Mutating an antibody Fv against a Clostridiales RNA-binding protein

The target was an RNA-binding protein from Clostridiales bacterium: MRTIEVGDVVRSTQGRDRGRCFFVLEADARRVTLADGKLRKLASPKRKNRRHVTFVLRPDCPVRDKVLQGRLPIDAEVRKSLAALLAAGDAEG

The starting Fv, numbered sequentially along each chain, was: VH: EVQLVQSGAEVKKPGSSVKVSCKASGGSFINSGFNWVRQAPGQGLEWMGGIVIILGKTNYAQKFQGRVTITADESTSTAYMELSSLRSEDTAVYFCARWLSSEDGDIDIWGQGTMVTVSS VL: QSVLTQPPSASGTPGLRVTISCSGSSSIFGRYSINWYQHLPGTAPKLLIHSNTIRPSGVPDRFSGSKSGTSASLAISGLQSEDEADYYCAAERSLRVIMVFGGGTKLTVL

Predicted starting complex, target first:
């Protein structure tokens, strides 16, 4: 299994978020902080245990670039980026 | 147009407090963060603390922990920094700096500075 | 002393290139982005470089930033007399509301 890093897109495997995809904003040894700009907006991101998410992809996109540099994206660009990535069909794989 | 205007110069006595305002115009206030930075005479730039509006998160440099309070008022698009228990070594120019996140690229801007003089 | 170390002064010749260095611990350089600021006495600082290498709109392309290992550099090509100023590196991670400045470098244009 690939180690999940800041800027990755992951899928939740637990709770009411199950099956939904998110960007990883922050990560530590046990947990990840997630946002999708819709259900988990930047104002109230979700911290989840790493074992409750699975890796989807490591995108090449402006949102990932901002997050890697420690800058905050906005909800609209997070939503648009996830929609584009998921529409490509690779996110389900 | 993005602008950042600070309150005017202040002269304070030791032991008192000062509250400097930083009024932002242009762009989304909630998609902003503010840093407070000072420069004492003959010294370099020194970060005091900051706030990220959408996260509701503040943090302070350890040197100022317990004496500085940073707040923001979204209804007036204004950030504030209050420094208490003033000493003569707190004489400095105080700057606010704003970063603004947007889809078309980020904007970073500084206020004009506020001179605070602490003298007996 | 300062978490980020800069030489206290640097000098350059008009029309030529100068670099200003900034170094720090591996923990800072591994976690934080490096920004560069120009500060002219009596004015507000001006952001030249953020996120290690990114030049904001309106900053001339003769300013460039780089970061490698535990060191970062600001390069100024085509040096001009108005570039004489204090230059600061800063380490920043906005998501954590953390920023720290280097001690600054006074650049003289000869």
């Amino acid at each position: 299994m690939r180690t999940i890093e800041v800027g990755d897109v992951v899928r939740s495997t637990q709770g009411r978020d199950r099956g939904r995809c998110f960007f990883v904003l922050e990560a530590d040894a046990r947990r990840v902080t997630l946002a999708d700009g819709k259900l988990r907006k930047l104002a109230s991101p979700k911290r989840k245990n790493r074992r409750h998410v699975t890796f989807v992809l490591r995108p090449d996109c402006p949102v990932r670039d901002k997050v890697l540099q420690g800058r905050l994206p906005i909800d609209a660009e997070v939503r648009k980026s996830l929609a584009a990535l998921l529409a490509a069909g690779d996110a389900e794989g | 147009e993005v602008q950042l205007v600070q309150s005017g110069a202040e002269v304070k006595k030791p032991g008192s407090s000062v509250k400097v305002s930083c009024k932002a115009s242009g762009g989304s206030f909630i998609n902003s963060g503010f840093n407070w930075v000072r420069q004492a005479p003959g010294q370099g730039l020194e970060w005091m603390g900051g706030i990220v509006i959408i996260l509701g998160k503040t943090n302070y440099a350890q040197k100022f922990q317990g004496r500085v309070t940073i707040t923001a008022d979204e209804s007036t698009s204004t950030a504030y920094m209050e420094l208490s228990s003033l000493r003569s070594e707190d004489t400095a120019v105080y700057f606010c700096a704003r970063w603004l996140s947007s889809e078309d690229g980020d904007i970073d801007i500084w206020g004009q500075g506020t001179m605070v003089t602490v003298s007996s | 002393q300062s978490v980020l170390t800069q030489p206290p002064s640097a000098s350059g010749t008009p029309g030529l290139r100068v670099t200003i260095s900034c170094s720090g611990s591996s923990s800072i350089f591994g976690r934080y982005s490096i920004n560069w600021y120009q500060h002219l006495p009596g004015t507000a600082p001006k952001l030249l470089i953020h996120s290690n290498t990114i030049r904001p709109s309106g900053v001339p392309d003769r300013f460039s930033g780089s970061k490698s290992g535990t060191s970062a550099s600001l390069a100024i090509s085509g040096l001009q007399s108005e570039d004489e100023a204090d230059y600061y590196c800063a380490a920043e991670r906005s998501l954590r509301v953390i920023m720290v400045f280097g001690g600054g470098t006074k650049l003289t244009v000869l």

All structures and binding effects described here were predicted by computation, not measured in a laboratory.

Round 1. Heavy D106E with light R96E was predicted to be neutral, and the starting design remained the incumbent. Heavy Asp106 in CDR-H3 had formed salt bridges with target Lys66 and Arg71; the longer glutamate kept only the latter. Reversing the charge of light Arg96 in CDR-L3 removed its salt bridge to target Glu26. Apparently neither lost pairing was essential.

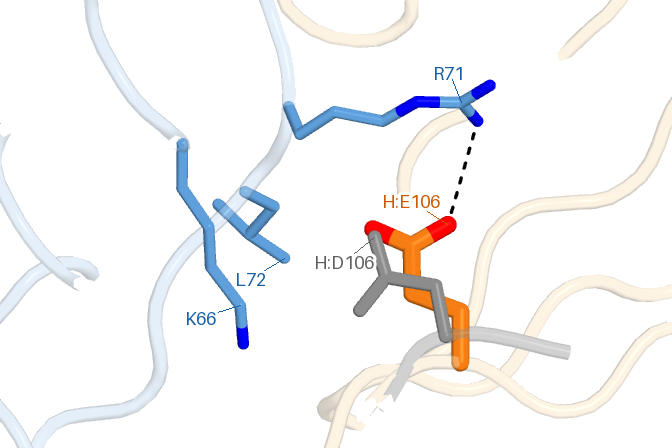
Heavy D106E near target Lys66, Arg71 and Leu72, with the old side chain gray, the new one orange and target residues blue. The close-ups each come from a single predicted structure, whose polar contacts are dashed; the discussion ignores those that don't recur across predictions.

Round 2. Light S33I with light S94N was predicted to be severely damaging, so neither was kept. Light Ser33 in CDR-L1 had hydrogen-bonded to the backbone of target Gln69, and light Ser94 in CDR-L3 had bonded backbone to backbone with target Gly70. The variant could not be placed reliably on the target, leaving the cause uncertain.

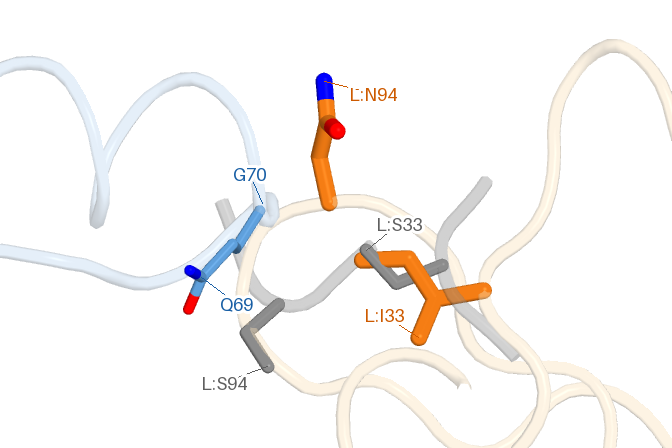
Light S94N and S33I with target Gln69 and Gly70.

Round 3. With light S94Q and light R96E, the modelled interface improved, giving a new incumbent. Light Gln94 preserved the backbone bond to target Gly70, packed against target Arg71 and hydrogen-bonded to the backbone of target Leu72. Light Glu96 again made no lasting contact. Glutamine's reach and polar tip plausibly explained the gain, although S94Q was not tested alone.

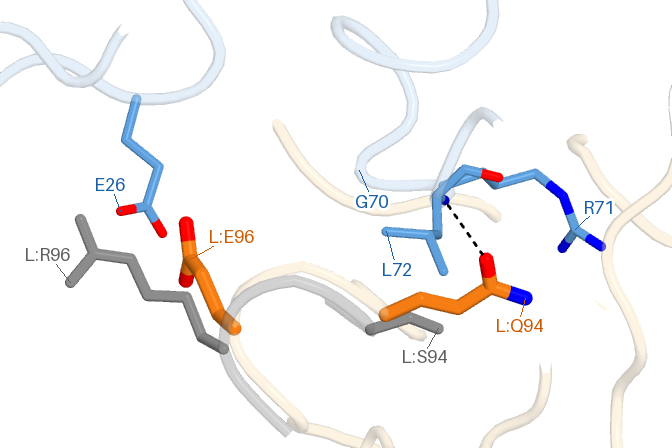
Light S94Q and R96E with target Glu26, Gly70, Arg71 and Leu72.

Round 4. Heavy D106N was predicted to be tolerated but brought no gain, and the incumbent stood. The uncharged asparagine gave up the salt bridges to target Lys66 and Arg71 and merely grazed Arg71. A negative charge here therefore seemed dispensable, even beside basic residues.

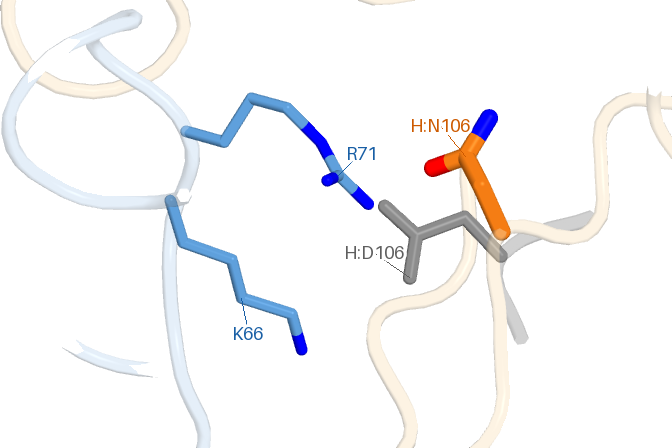
Heavy D106N beside target Lys66 and Arg71.

Round 5. Heavy L55V and light R93H together were predicted to be strongly deleterious and were discarded. Heavy Leu55 in CDR-H2 had rested against target Leu72, while light Arg93 in CDR-L3 had packed on target Gly70 and hydrogen-bonded to the backbone of target Leu68. Shorter side chains might have lost these contacts, but no dependable binding pose emerged to show it.

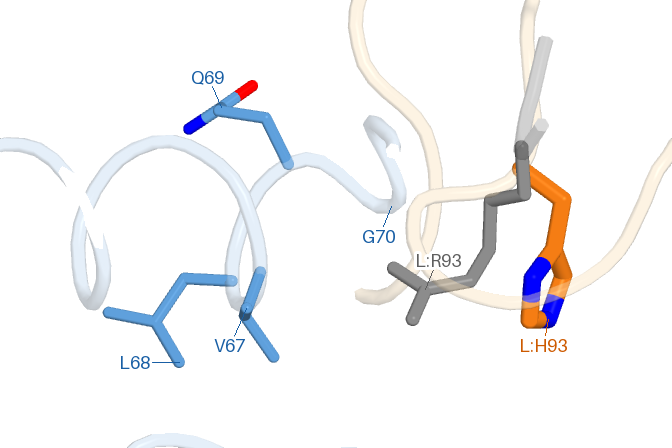
Light R93H, laid onto the earlier design's pose, near target Val67, Leu68, Gln69 and Gly70.

Round 6. The modelled interface deteriorated with heavy V52I and heavy W99V, and the incumbent was retained. Heavy residue 52 only skimmed target Leu72, whether valine or isoleucine. Heavy Trp99 in CDR-H3 had packed against that leucine, whereas the small valine just brushed target Arg71. Losing the broad aromatic surface was the likelier cause.

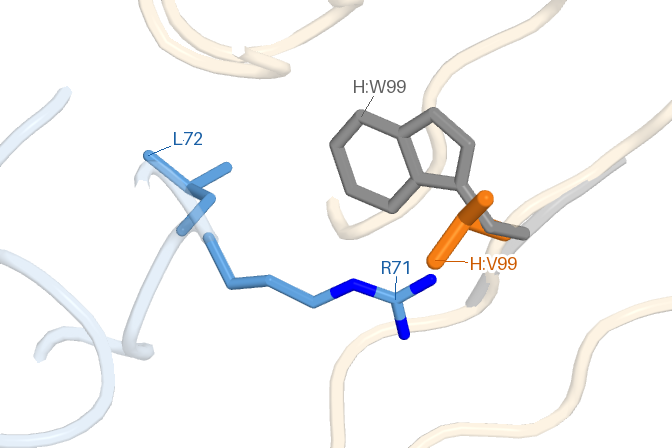
Heavy W99V with target Arg71 and Leu72.

Round 7. Light R93H combined with light Q94Y was predicted to be highly damaging and was not adopted. Light His93 still touched target Gly70 but lost the bond to the target Leu68 backbone. Light Tyr94 packed on target Gly70 and Arg71 but lacked glutamine's bond to the target Leu72 backbone. Heavy Ile54 and Leu55 also came off that leucine, so its reduced coverage may have contributed.

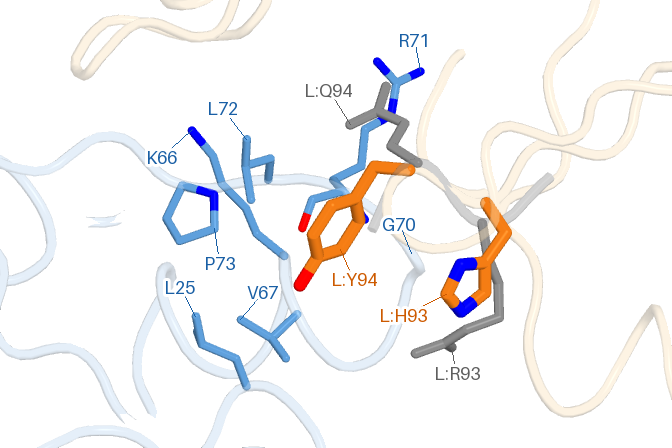
Light Q94Y and R93H with target residues including Val67, Gly70, Arg71 and Leu72.

Round 8. Heavy N31A and light L95D made the modelled interface deteriorate sharply, leaving the incumbent in place. Heavy Asn31 in CDR-H1 had packed on target Ile74, a contact alanine lost. Light Leu95 in CDR-L3 had lain across target Val67, Gly70, Arg71 and Leu72; aspartate held on only to Gly70. A charged group probably suited this largely nonpolar patch poorly, though the alanine may have shared the blame.

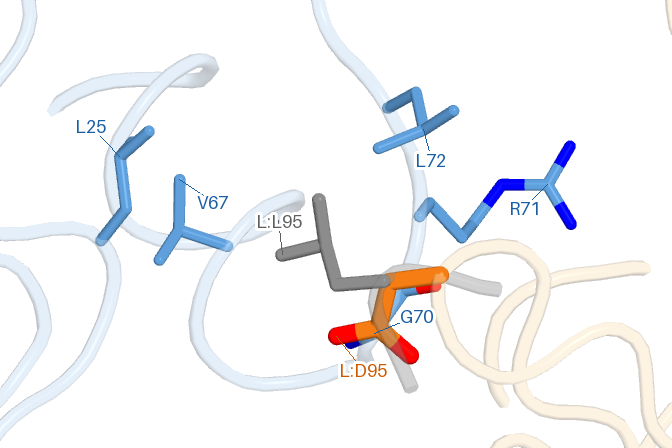
Light L95D against target Leu25, Val67, Gly70, Arg71 and Leu72.

Round 9. Heavy S101Y plus light N52Y was predicted to be deleterious, and both were dropped. Heavy Ser101 in CDR-H3 had hydrogen-bonded to the backbone of target Leu72, while tyrosine made only glancing contact with target Lys66, Arg71 and Ile74. In CDR-L2, light Tyr52 replaced a hydrogen bond to target Gln69 with packing. Aromatic bulk seemed a poor substitute for these polar contacts.

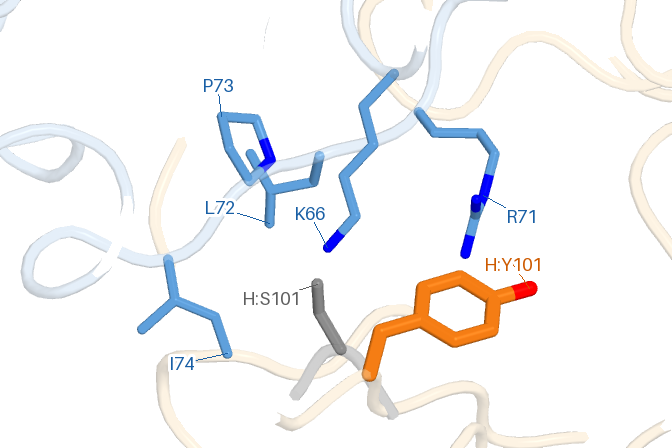
Heavy S101Y among target Lys66, Arg71, Leu72, Pro73 and Ile74.

Round 10. Light R93L with light E96Q was predicted to be neutral, so the incumbent stayed. Light Leu93 lost the bond to the target Leu68 backbone and scarcely reached target Gly70, but light Gln96 gained a hydrogen bond to target Glu26. The changes may have offset each other, and arginine at light position 93 appeared replaceable.

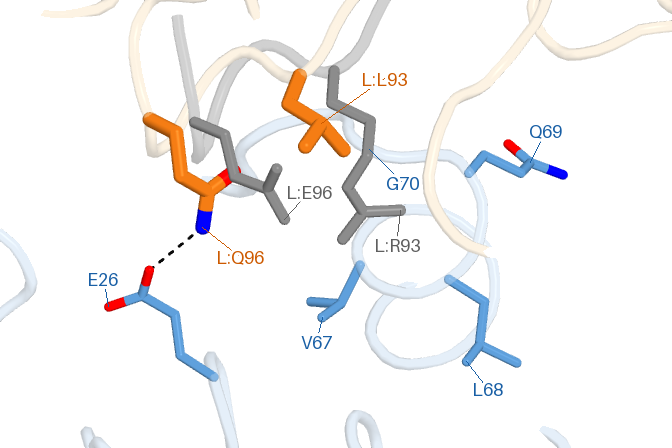
Light R93L and E96Q with target Glu26, Val67, Leu68, Gln69 and Gly70.

Round 11. Light R31K left the modelled interface essentially unchanged and was not carried forward. Light Arg31 in CDR-L1 had only fringed target Leu68 and Gln69, and lysine made no persistent contact. A conservative change at the rim apparently had little to disturb.

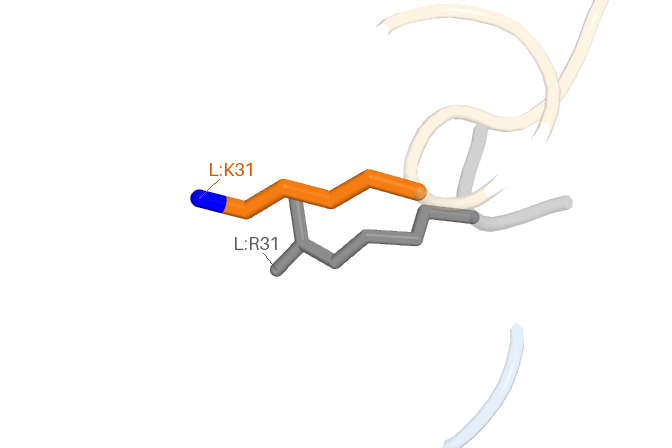
Light R31K, with no target residue close enough to be drawn.

Round 12. Heavy W99Y paired with light R93I was predicted to be damaging, and the incumbent held. Heavy Tyr99 still packed on target Leu72, while light Ile93 lost the bond to the target Leu68 backbone and hardly met target Gly70. Leucine had shown the same losses in a neutral round, so the contacts did not clearly explain the decline.

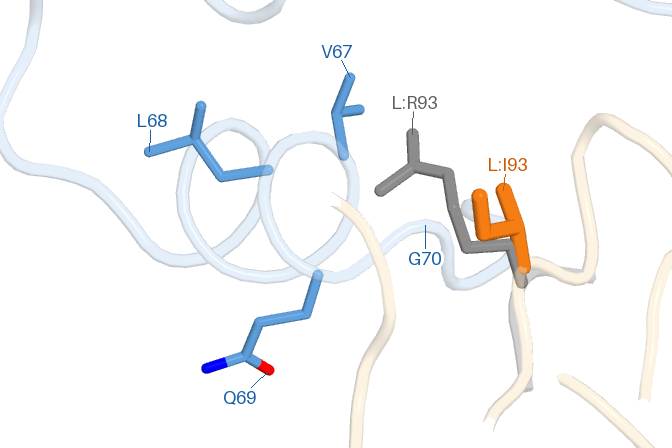
Light R93I near target Val67, Leu68, Gln69 and Gly70.

Round 13. The modelled interface deteriorated greatly with heavy N31L and light H50D, which were rejected. Heavy Leu31 left target Ile74 for target Leu42, Ala43 and Leu72. In the framework, light Asp50 lost histidine's faint contact with target Arg71 and formed no salt bridge in return. Heavy Ile54 and Leu55 slipped off target Leu72, and heavy Glu103 lost its salt bridge to target Lys80, suggesting that the new packing came with an unfavorable shift in pose.

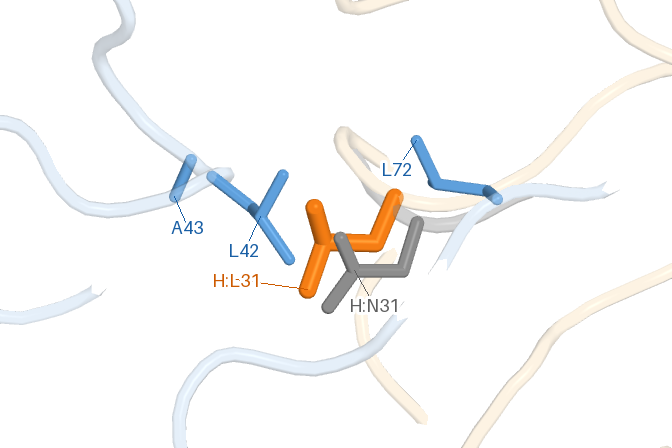
Heavy N31L with target Leu42, Ala43 and Leu72, the old binder laid onto the new pose.

Round 14. Light S51Y was predicted to be tolerated, without displacing the incumbent. This CDR-L2 position exchanged a hydrogen bond to target Arg71 for packing against it, and heavy Asp106 lost its salt bridge to target Lys66. Either kind of contact with the arginine seemed to serve.

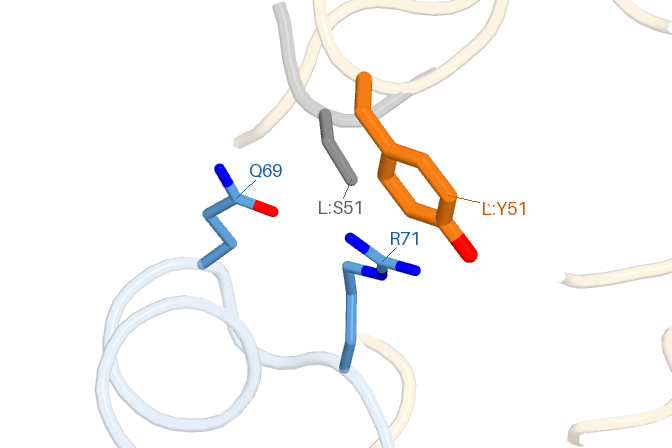
Light S51Y beside target Gln69 and Arg71.

Round 15. Light R93Y with light L95F was predicted to be advantageous, and the variant became the incumbent. Light Tyr93 still packed on target Gly70 and hydrogen-bonded to target Glu26 instead of the Leu68 backbone. Light Phe95 lost its backbone bond to target Gly70 but kept leucine's packing and extended it to target Leu25 and Glu26. Wider aromatic coverage plausibly outweighed a new close approach between light Glu96 and the like-charged target Glu26, though neither mutation could be credited alone.

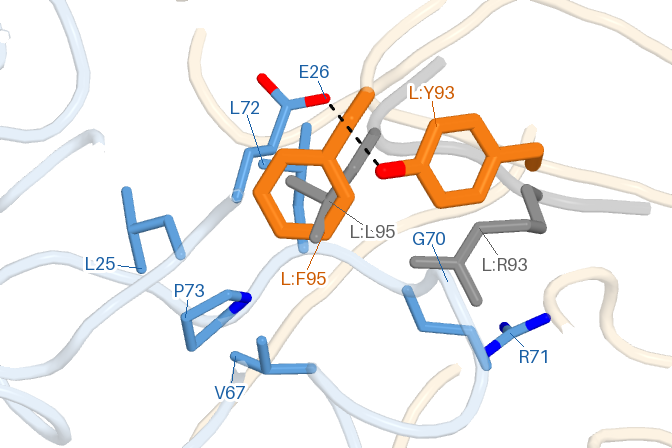
Light L95F and R93Y with target residues including Leu25, Glu26, Val67, Gly70, Arg71 and Leu72.

Round 16. Heavy E103K and light S33W were together predicted to be severely deleterious, and neither was retained. Heavy Glu103 in CDR-H3 had packed on target Ile74, Glu77 and Lys80 and formed a salt bridge with Lys80; lysine barely reached them. Light Trp33 spread from target Gln69 onto Leu68 and Gly70, while light Phe95 lost target Val67. Charge repulsion, crowding by tryptophan, or both could have been responsible.

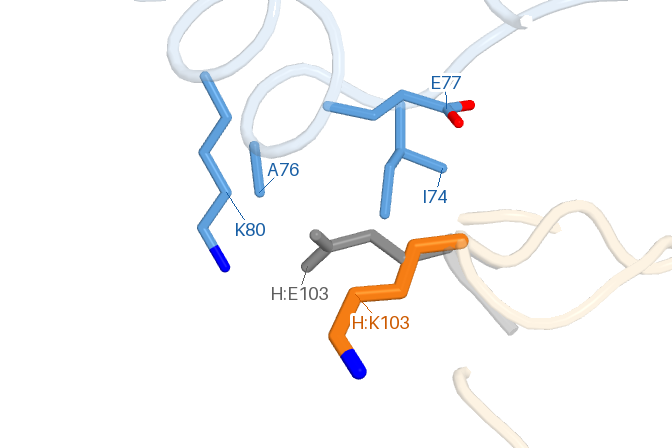
Heavy E103K near target Ile74, Ala76, Glu77 and Lys80.

Round 17. Heavy D106T was predicted to be beneficial and produced a new incumbent. Threonine gave up the salt bridges to target Lys66 and Arg71 and packed against Arg71 instead. Asparagine had been neutral on an earlier incumbent, so removing the charge was probably not enough; threonine's compact, branched shape may have fitted the arginine better.

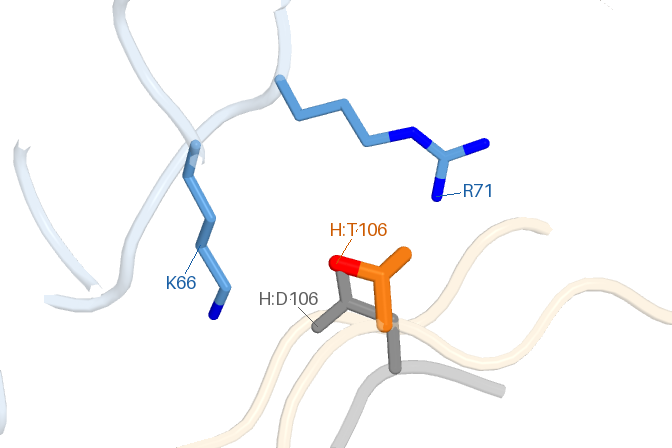
Heavy D106T beside target Lys66 and Arg71.

Round 18. With heavy D108G and light T53N, the modelled interface deteriorated markedly, and the incumbent was kept. Light position 53 in CDR-L2 had no stable target contact before or after. Heavy Gly108 lost the salt bridge to target Arg71, and heavy Ser101 lost its bonds to target Lys66 and the Leu72 backbone. That bridge had been absent from successful variants too, so glycine may also have loosened CDR-H3.

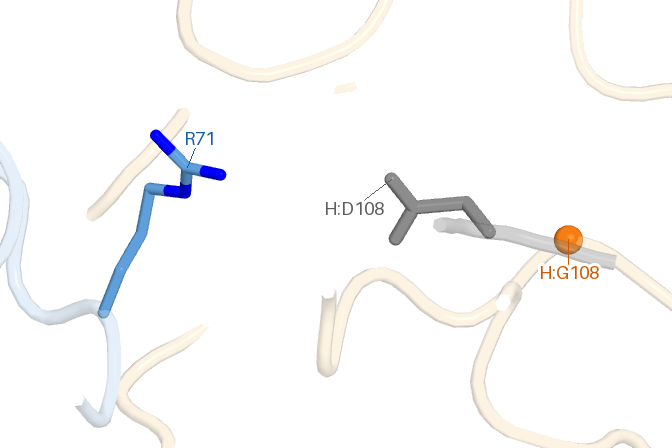
Heavy D108G with target Arg71.

The best design was the incumbent from round 17. It carried heavy D106T and light R93Y, S94Q, L95F and R96E, and its confidently modelled interface was predicted to be far better than the starting one: VH: EVQLVQSGAEVKKPGSSVKVSCKASGGSFINSGFNWVRQAPGQGLEWMGGIVIILGKTNYAQKFQGRVTITADESTSTAYMELSSLRSEDTAVYFCARWLSSEDGTIDIWGQGTMVTVSS VL: QSVLTQPPSASGTPGLRVTISCSGSSSIFGRYSINWYQHLPGTAPKLLIHSNTIRPSGVPDRFSGSKSGTSASLAISGLQSEDEADYYCAAEYQFEVIMVFGGGTKLTVL

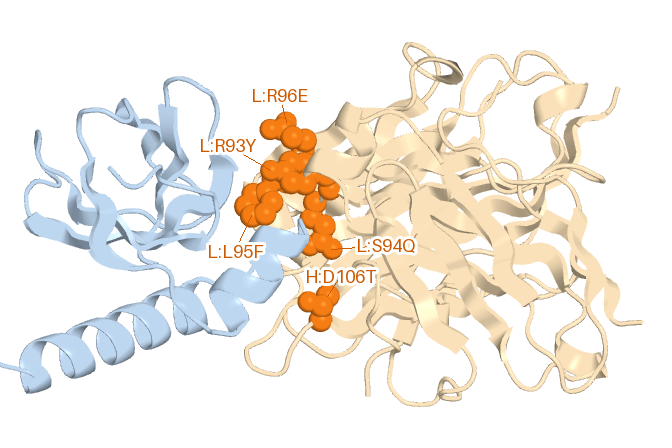
The whole final complex, with the target pale blue, the binder pale orange and side chains that differ from the start as orange spheres.

The predictions favored a binder that enclosed the target loop from Gly70 to Ile74. In CDR-L3, they favored a large hydrophobic side chain at light 95, reaching from target Leu25 to Leu72, alongside tyrosine at light 93 to bond with target Glu26 and glutamine at light 94 to bond with the target backbone. Heavy Trp99 and Leu55 covered target Leu72, heavy Asn31 met target Ile74, and the small, polar heavy Ser101 bonded to target Lys66 and the Leu72 backbone. Charge mattered selectively: threonine was preferred to aspartate at heavy 106, while the acids at heavy 103 and 108, facing target Lys80 and Arg71, appeared worth keeping.

The predictions disfavored variants with aspartate at light 95 or 50, histidine at light 93, bulky residues at light 33 or heavy 101, a replacement for heavy Trp99 or Asn31, lysine at heavy 103, or glycine at heavy 108. Each was tested only alongside a second mutation, so these cautions applied most firmly to the pairs.